Researcher: Which surface of the target does this minibinder cover? The target is UPF0102 protein COT45_02240, from a candidate-phylum bacterium.

Target sequence: MDTRRQFGIGGEEKASGFLRNKGYCILDRNYRRKGGEVDIVCEKKGTVVFVEVKRRKTDLFGEPFEAVDERKRRRIARNAKRWLYEKKLLGKCDVRFDIVSIIQRNGREEIAHIEDAFRP

Starting binder: MERKYTREEREALLERAAKSDGAEALALYKKLDELLDSGQLTEAEARRAQQYFWLHALTEGDDQ

The two are predicted to dock like this:
């Protein structure tokens, strides 16, 4: 099996490691339900954080950090509610939505963590 | 004088609002907003209520 075909999986693993190093506890990964998925669910100091991992492979031109479009925000939020309901946490904990952006540049990875990224 | 809610009552109200949809959810978040306006929510409770109101508003729009 060519490990280069699984490069995308490495990105999420890197995001998980980055979050752990920042003191987050990983609660779930690749939570999938109808209409979408949440890449990482983690927790820190009682706040449950739903994380979208954005990956870019271009080496040449950085762009401003991407916003998650409105339709995708709705899908992630719906799946977050479902996760909270399943864990019996809905309404019982603080919640936050973050983006972890991973940019590949000439064999290096640059990771940015945007906290509370879904609020207008 | 407006009725004062206990901490347990405020937590139950938020939990119920978070689990509801449609008209019931709207009524419950309106009640939470009234408690906020009258100073009955702690800052942490107000922040959490706002988080779940935003989450409700975002997900309710998709039912259309």
């Amino acid at each position: 099996m060519d490990t280069r075909r699984q490069f995308g999986i490495g990105g999420e693993e890197k995001a998980s490691g980055f979050l752990r190093n920042k003191g987050y506890c990983i609660l779930d990964r690749n939570y999938r339900r109808k209409g979408g998925e949440v890449d990482i669910v983690c927790e820190k100091k009682g706040t449950v954080v739903f994380v979208e991992v954005k990956r870019r492979k271009t080496d040449l031109f950085g762009e401003p950090f991407e916003a998650v479009d409105e339709r995708k925000r709705r899908r992630i939020a719906r799946n977050a509610k479902r996760w909270l309901y399943e864990k019996k946490l809905l309404g019982k904990c603080d919640v936050r939505f973050d983006i972890v952006s991973i940019i590949q540049r000439n064999g290096r990875e640059e990771i940015a963590h945007i906290e509370d990224a879904f609020r207008p | 004088m407006e009725r004062k809610y206990t901490r347990e009552e405020r937590e139950a109200l938020l939990e119920r609002a978070a689990k509801s949809d449609g008209a019931e959810a709207l009524a419950l978040y309106k009640k939470l907003d009234e408690l906020l306006d009258s100073g009955q929510l702690t800052e942490a409770e107000a922040r959490r209520a706002q988080q779940y109101f935003w989450l409700h508003a975002l997900t309710e729009g998709d039912d259309q």

Modeller: It covers a basic helix carrying Arg78 and Lys81, the loop from Leu90 to Asp94, and the adjoining strand with Val95 and Phe97. The binder's third helix supplies most of the contacts, and its first helix meets the loop. All structures and effects here are computed by comparing predicted interfaces, and none is measured.

Researcher: What happens with E15H, R48Y and D62E?

Modeller: That variant comes out far behind the starting design in the prediction, with no reliable placement on the target. Originally the binder's Glu15, Arg48 and Asp62 form salt bridges with the target's Lys92, Asp94 and Arg78, respectively. Glutamate keeps its charge at 62, so the other mutations are likelier causes.

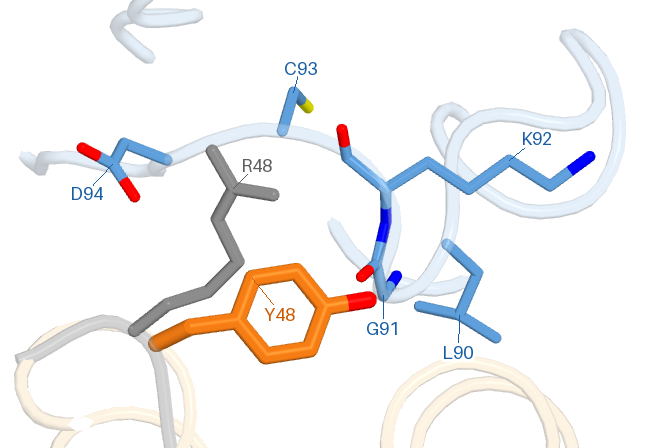
R48Y is overlaid on the starting pose near target residues Leu90 to Asp94, with the old side chain gray, the new one orange and the target blue. The close-ups each come from a single predicted structure, whose polar contacts are dashed; the description keeps to bonds found in a majority of the models.

Researcher: And E15N, R48E and T59E?

Modeller: Predicted affinity is much lower, and the pose is uncertain. The binder's Thr59 normally rests on the target's Ala77, Arg78 and Lys81. Glutamate might suit those basic neighbours, but at 48 it would face the target's Asp94 with a like charge.

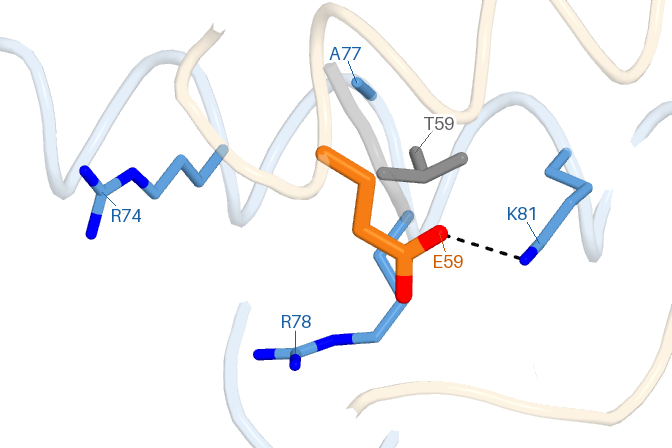
T59E is shown with the target's Arg74, Ala77, Arg78 and Lys81.

Researcher: How about E15W, R48E and Y52W?

Modeller: They are predicted to destabilize the complex greatly, leaving no dependable pose. The binder's Tyr52 lies against the target's Leu90, Gly91 and Val95 and hydrogen-bonds to the backbone of Gly91 and Cys93. Tryptophan is larger and lacks the hydroxyl, though the charge reversal at 48 could matter as much.

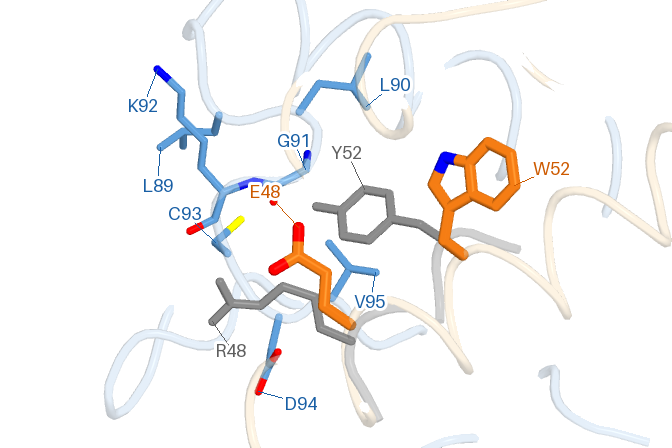
Y52W and R48E are overlaid on the starting pose beside target residues Leu89 to Val95.

Researcher: What do A18V, Q51Y and L55Q do?

Modeller: Together they are predicted to be very harmful, and the binder has no clear position. Its Ala18 normally touches the target's Leu90, Gln51 hydrogen-bonds to the target's Val95 backbone, and Leu55 nestles against the target's Ala77, Lys81 and Phe97. Plausibly, tyrosine crowds the strand or glutamine is too polar for the leucine's site.

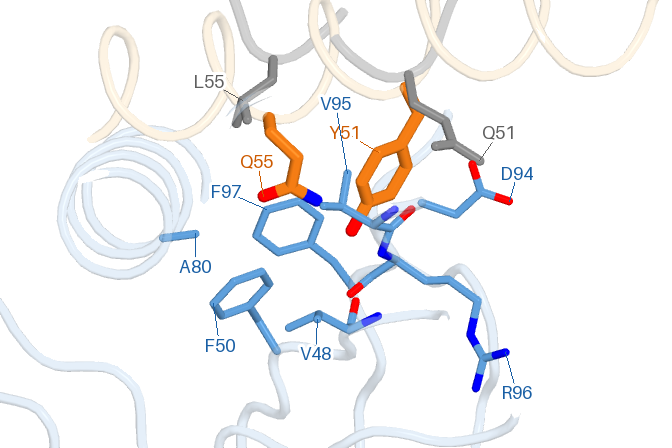
L55Q and Q51Y are overlaid on the starting pose near the target's Ala80, Asp94, Val95 and Phe97.

Researcher: What about E11G, H56V and L58M?

Modeller: This variant comes out ahead in the prediction and becomes the incumbent. The binder's Leu58 touches the target's Ala77, whereas Met58 lies along Arg73 and Arg74, perhaps because a flexible, unbranched chain fits their hydrocarbon stems. Binder positions 11 and 56 make no consistent contact before or after. The binder's Trp54 picks up the target's Ala77, while Arg48 and Thr59 each give up a hydrogen bond and Ala18 leaves the target's Leu90. Methionine is a reasonable explanation, but it is not isolated.

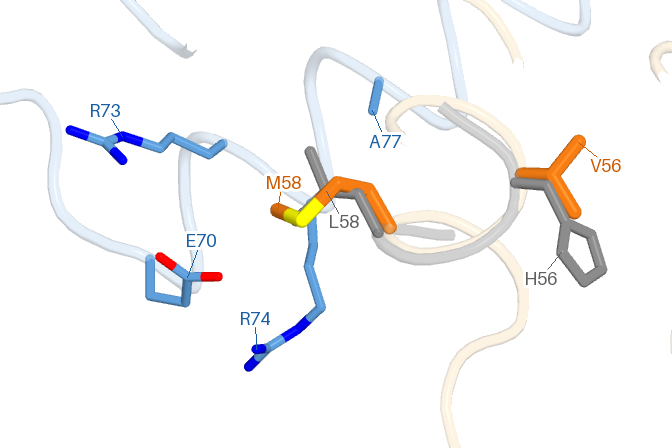
L58M and H56V are shown with the target's Glu70, Arg73, Arg74 and Ala77.

Researcher: On that background, how do L14I, K19E and D21E fare?

Modeller: Predicted affinity is lower, so they are dropped. The binder's Glu21 gains a salt bridge with the target's Lys81, Ile14 grazes the target's Gly91, and Glu19 still touches the target's Leu90 without putting a positive charge near Lys92. However, the binder's Glu15 loses its salt bridge and Thr59 leaves the target's Lys81. These mixed changes do not clearly explain the decline.

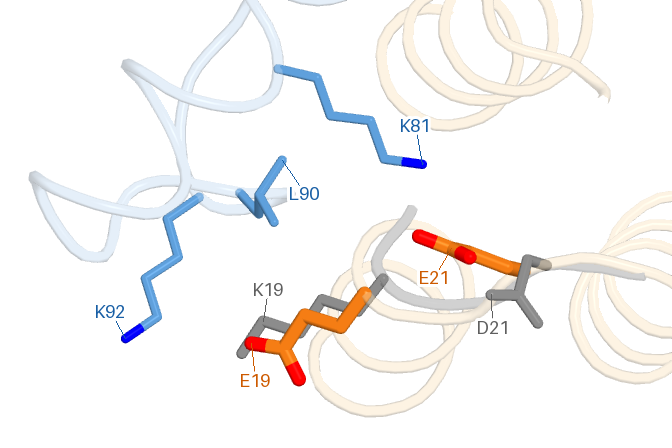
K19E and D21E appear beside the target's Lys81, Leu90 and Lys92.

Researcher: And L14I with A17L and A57K?

Modeller: These are predicted to stabilize the complex, and this variant is the new incumbent, keeping E11G, H56V and L58M. Where the binder's Leu14 has no regular contact, Ile14 settles against the target's Gly91, whose lack of a side chain lets a hydrocarbon group approach closely. The binder's Lys57 only brushes the target's Arg74, and Leu17 makes no lasting contact. The binder's Ala18 returns to the target's Leu90 and Arg48 regains its hydrogen bond to the target's Lys92 backbone, though Glu15 loses its salt bridge. Closer packing on the loop may help, but L14I also occurs in the previous variant and cannot take sole credit.

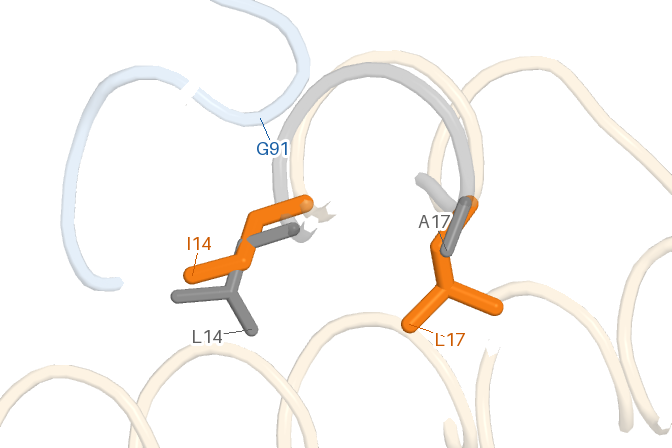
L14I and A17L are shown with the target's Gly91.

Researcher: What is the effect of L26E, Y29F and Q50D?

Modeller: They are predicted to be harmless but bring no gain, so the incumbent stays. Binder positions 26 and 29, on the second helix, remain out of regular contact. The binder's Asp50 only skims the target's Arg119, as Gln50 does, and forms no salt bridge.

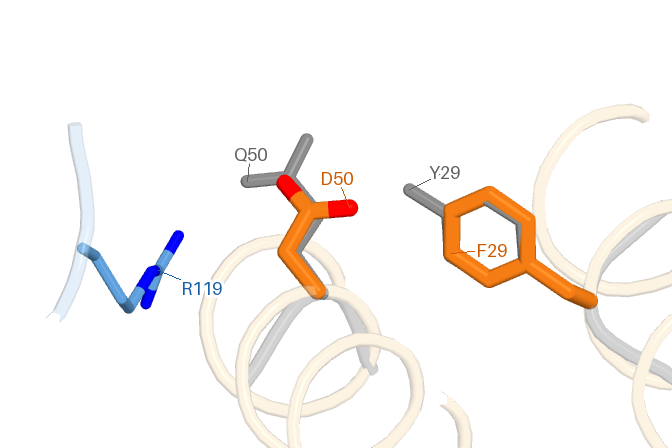
Q50D and Y29F are shown with the target's Arg119.

Researcher: And Q50D with K19E and L36H?

Modeller: Predicted affinity is about the same, and the incumbent is retained. The binder's Glu19 touches the target's Leu90 more lightly than lysine does, position 36 stays off the interface, and Asp50 remains marginal. These sites appear to tolerate such changes.

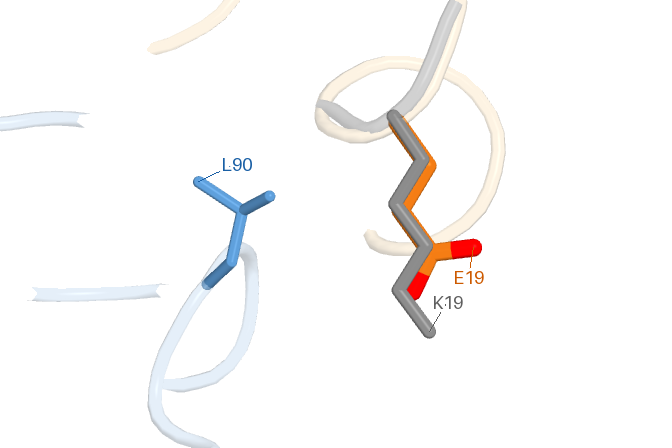
K19E is shown next to the target's Leu90.

Researcher: What about A18G, R48Y and Y52L?

Modeller: That variant falls far behind in the prediction, without a trustworthy pose. Glycine removes the methyl group touching the target's Leu90, tyrosine lacks arginine's charge for Asp94, and leucine has no hydroxyl to offer the loop backbone. Each could loosen the hold on the same loop.

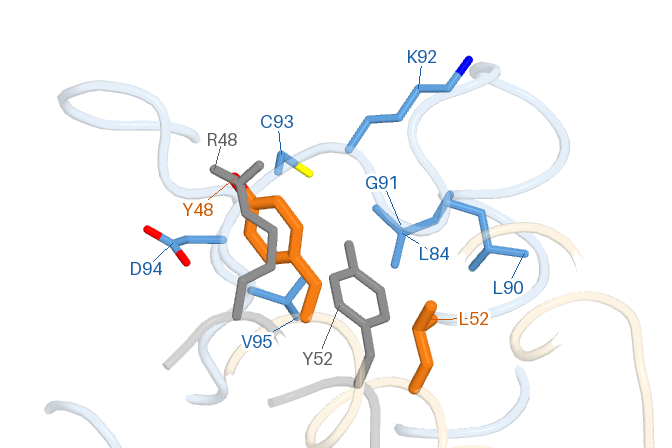
Y52L and R48Y are shown with the target's Leu84 and Leu90 to Val95.

Researcher: How do E15D, Q51K and T59V compare?

Modeller: Predicted affinity is far lower, and no pose is well supported. The binder's Glu15 now rests on the target's Gly91 and Lys92, which aspartate may be too short to match. Valine preserves threonine's shape, but lysine at 51 replaces an amide with a charge beside the target's Val95 backbone. The effects cannot be separated.

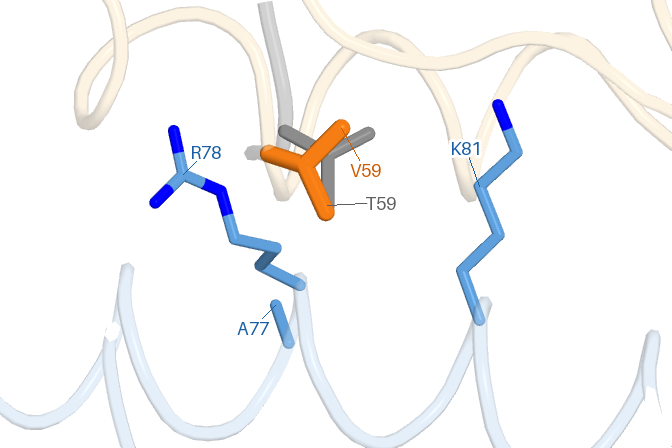
T59V is shown against the target's Ala77, Arg78 and Lys81.

Researcher: And I14W, Y52I and K57Y?

Modeller: They are predicted to be strongly harmful, with the binder's placement unresolved. Its Lys57 has little contact to lose. More likely, tryptophan is too bulky against the target's Gly91, or isoleucine cannot replace the ring and hydrogen bonds of the binder's Tyr52.

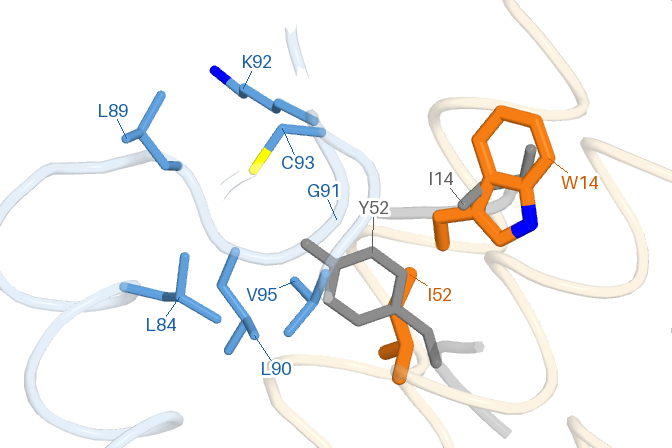
Y52I and I14W are shown near the target's Leu90, Gly91, Cys93 and Val95.

Researcher: What comes of I14S, R48H and M58W?

Modeller: The combination is predicted to destabilize the complex severely and yields no convincing pose. Serine offers the target's Gly91 less packing surface, histidine is short and mostly neutral for pairing with Asp94, and a rigid tryptophan may not follow Arg73 and Arg74 as methionine does.

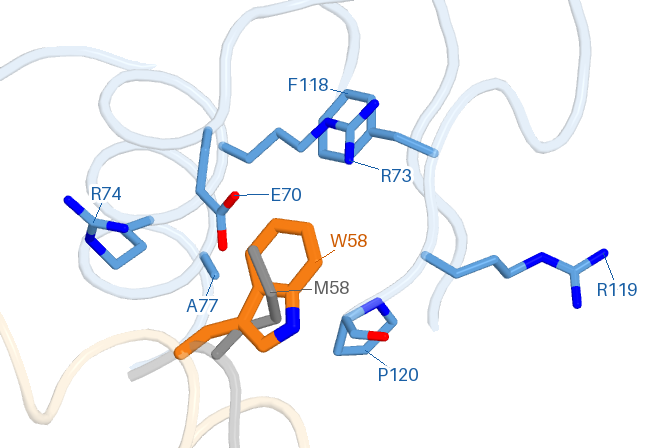
M58W is shown near the target's Arg73, Arg74, Ala77 and Phe118.

Researcher: What about Q50L, W54Y and E60K?

Modeller: Predicted affinity is much lower, with no settled pose. The binder's Trp54 spreads over the target's Phe97, Phe118 and Arg119, an area a smaller ring may not cover. Binder positions 50 and 60 make little or no contact in the incumbent, so suspicion falls on W54Y.

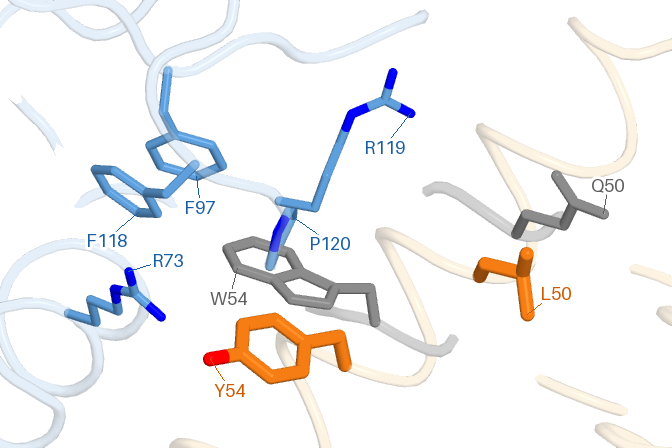
W54Y and Q50L appear with the target's Phe97, Phe118 and Arg119.

Researcher: And Y52M, M58W and T59W?

Modeller: This variant comes out far behind in the prediction, and its position is indeterminate. Methionine cannot reproduce tyrosine's hydrogen bonds to the target loop, and adjacent tryptophans may crowd the target helix between Arg73 and Lys81.

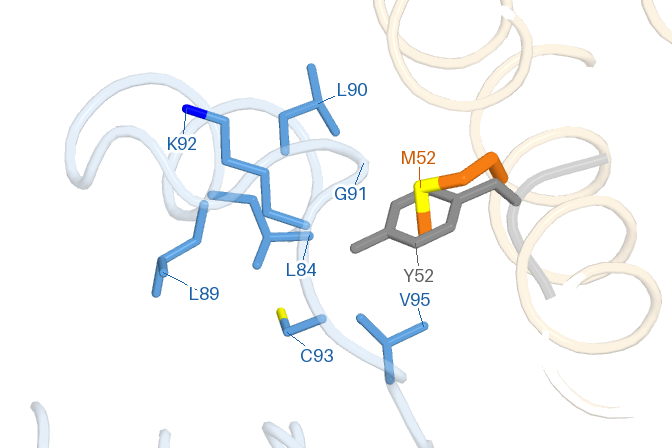
Y52M is shown beside the target's Leu90, Gly91, Cys93 and Val95.

Researcher: How do K19F, Y52R and W54A fare?

Modeller: They are predicted to be highly harmful, and no reliable complex emerges. Phenylalanine could plausibly pack on the target's Leu90, but the other mutations strip the binder of the rings that cover the target's loop and its Phe97 and Phe118.

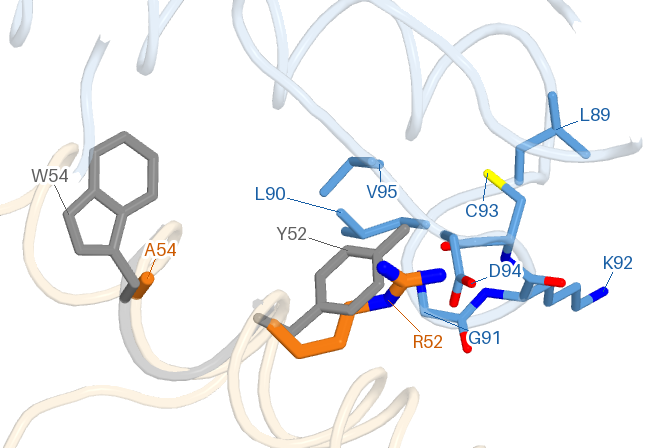
Y52R and W54A are overlaid on the incumbent's pose near target residues Leu89 to Val95.

Researcher: What happens with K19L, Q50L and W54Y?

Modeller: Predicted affinity is far lower, although here there is a pose to read. The binder's Leu19 adds the target's Tyr85 to its Leu90 contact, and Leu50 loses a faint contact with the target's Arg119. The binder's Tyr54 keeps Arg119 but no longer reaches Phe97 or Phe118. That supports a need for aromatic packing, though Q50L accompanies W54Y both times.

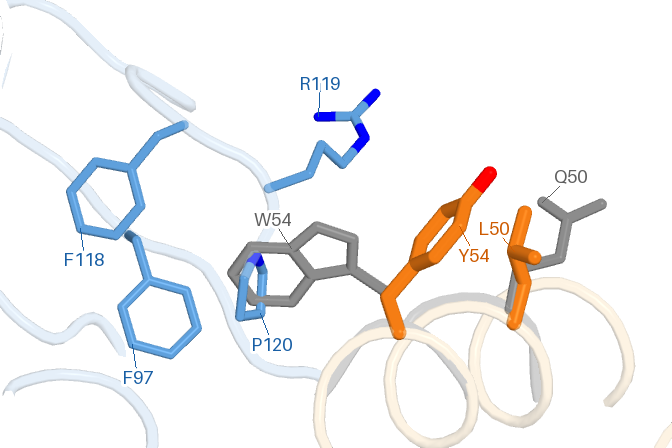
W54Y and Q50L are shown with the target's Phe97, Phe118, Arg119 and Pro120.

Researcher: And Q51N, W54D and M58Q?

Modeller: The variant comes out behind in the prediction. The binder's Asn51 keeps the hydrogen bond to the target's Val95 backbone and adds one to Arg119. Its Asp54 forms a salt bridge with that arginine, and Gln58 hydrogen-bonds to the target's Glu70. Yet binder positions 54 and 55 both leave the target's Phe97, Tyr52 leaves its Val95, and Arg48 loses its backbone hydrogen bond. The new polar contacts seem to compensate only partly for lost packing.

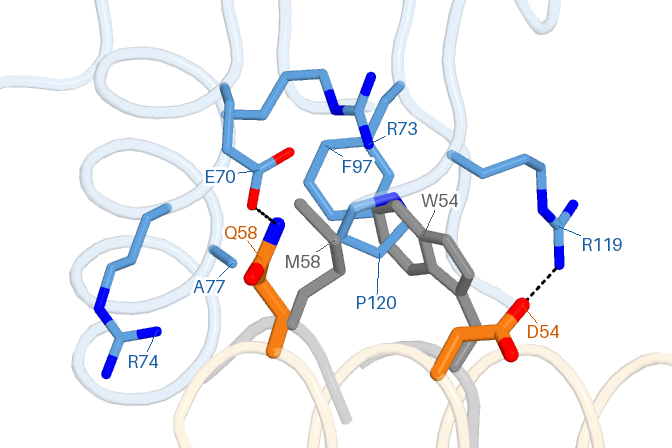
M58Q and W54D are shown near the target's Glu70, Arg74, Phe97, Arg119 and Pro120.

Researcher: What about R48Y, V56F and T59V?

Modeller: They are predicted to destabilize the complex greatly, leaving the pose in doubt. The binder's Val56 only grazes the target's Lys81, and T59V changes shape little. Losing Arg48's salt bridge and backbone hydrogen bond is the likeliest cause, consistent with every replacement at that position.

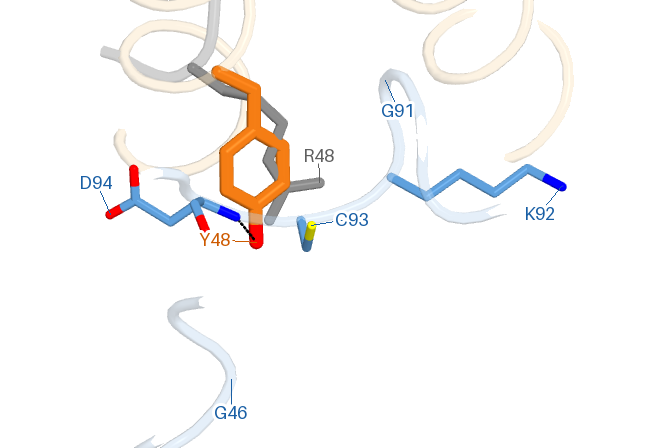
R48Y is shown beside the target's Gly91, Lys92, Cys93 and Asp94.

Researcher: Which design is best overall?

Modeller: The incumbent carrying E11G, L14I, A17L, H56V, A57K and L58M. It comes out far ahead of the start in the prediction, with a confidently modelled interface.

Final binder: MERKYTREERGALIERLAKSDGAEALALYKKLDELLDSGQLTEAEARRAQQYFWLVKMTEGDDQ

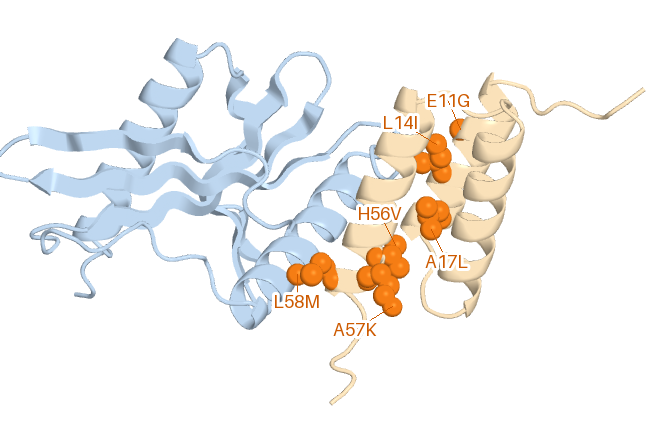
The whole final complex shows the target in pale blue, the binder in pale orange and the changed side chains as orange spheres.

Researcher: So what does this target want from a binder?

Modeller: The predictions favor a third helix that combines backbone hydrogen bonds with close packing. On the binder, that means Arg48 paired with the target's Asp94, an amide such as Gln51 at the target's Val95 backbone, and Tyr52 along the loop. They favor the broad ring of Trp54 over the target's Phe97 and Phe118, hydrophobic Leu55 beside it, and flexible Met58 and compact Thr59 against the target's helix. On the binder's first helix, Ile14, Glu15 and Ala18 fit against target residues Leu90 to Lys92.

Because the mutations come in groups, each preference is an inference. Binder positions 19, 26, 29, 36 and 50 tolerate some change, but the predictions argue against replacing Arg48 or Tyr52, adding bulk at 14, 58 or 59, or trading the packing on the target's Phe97 for polar contacts.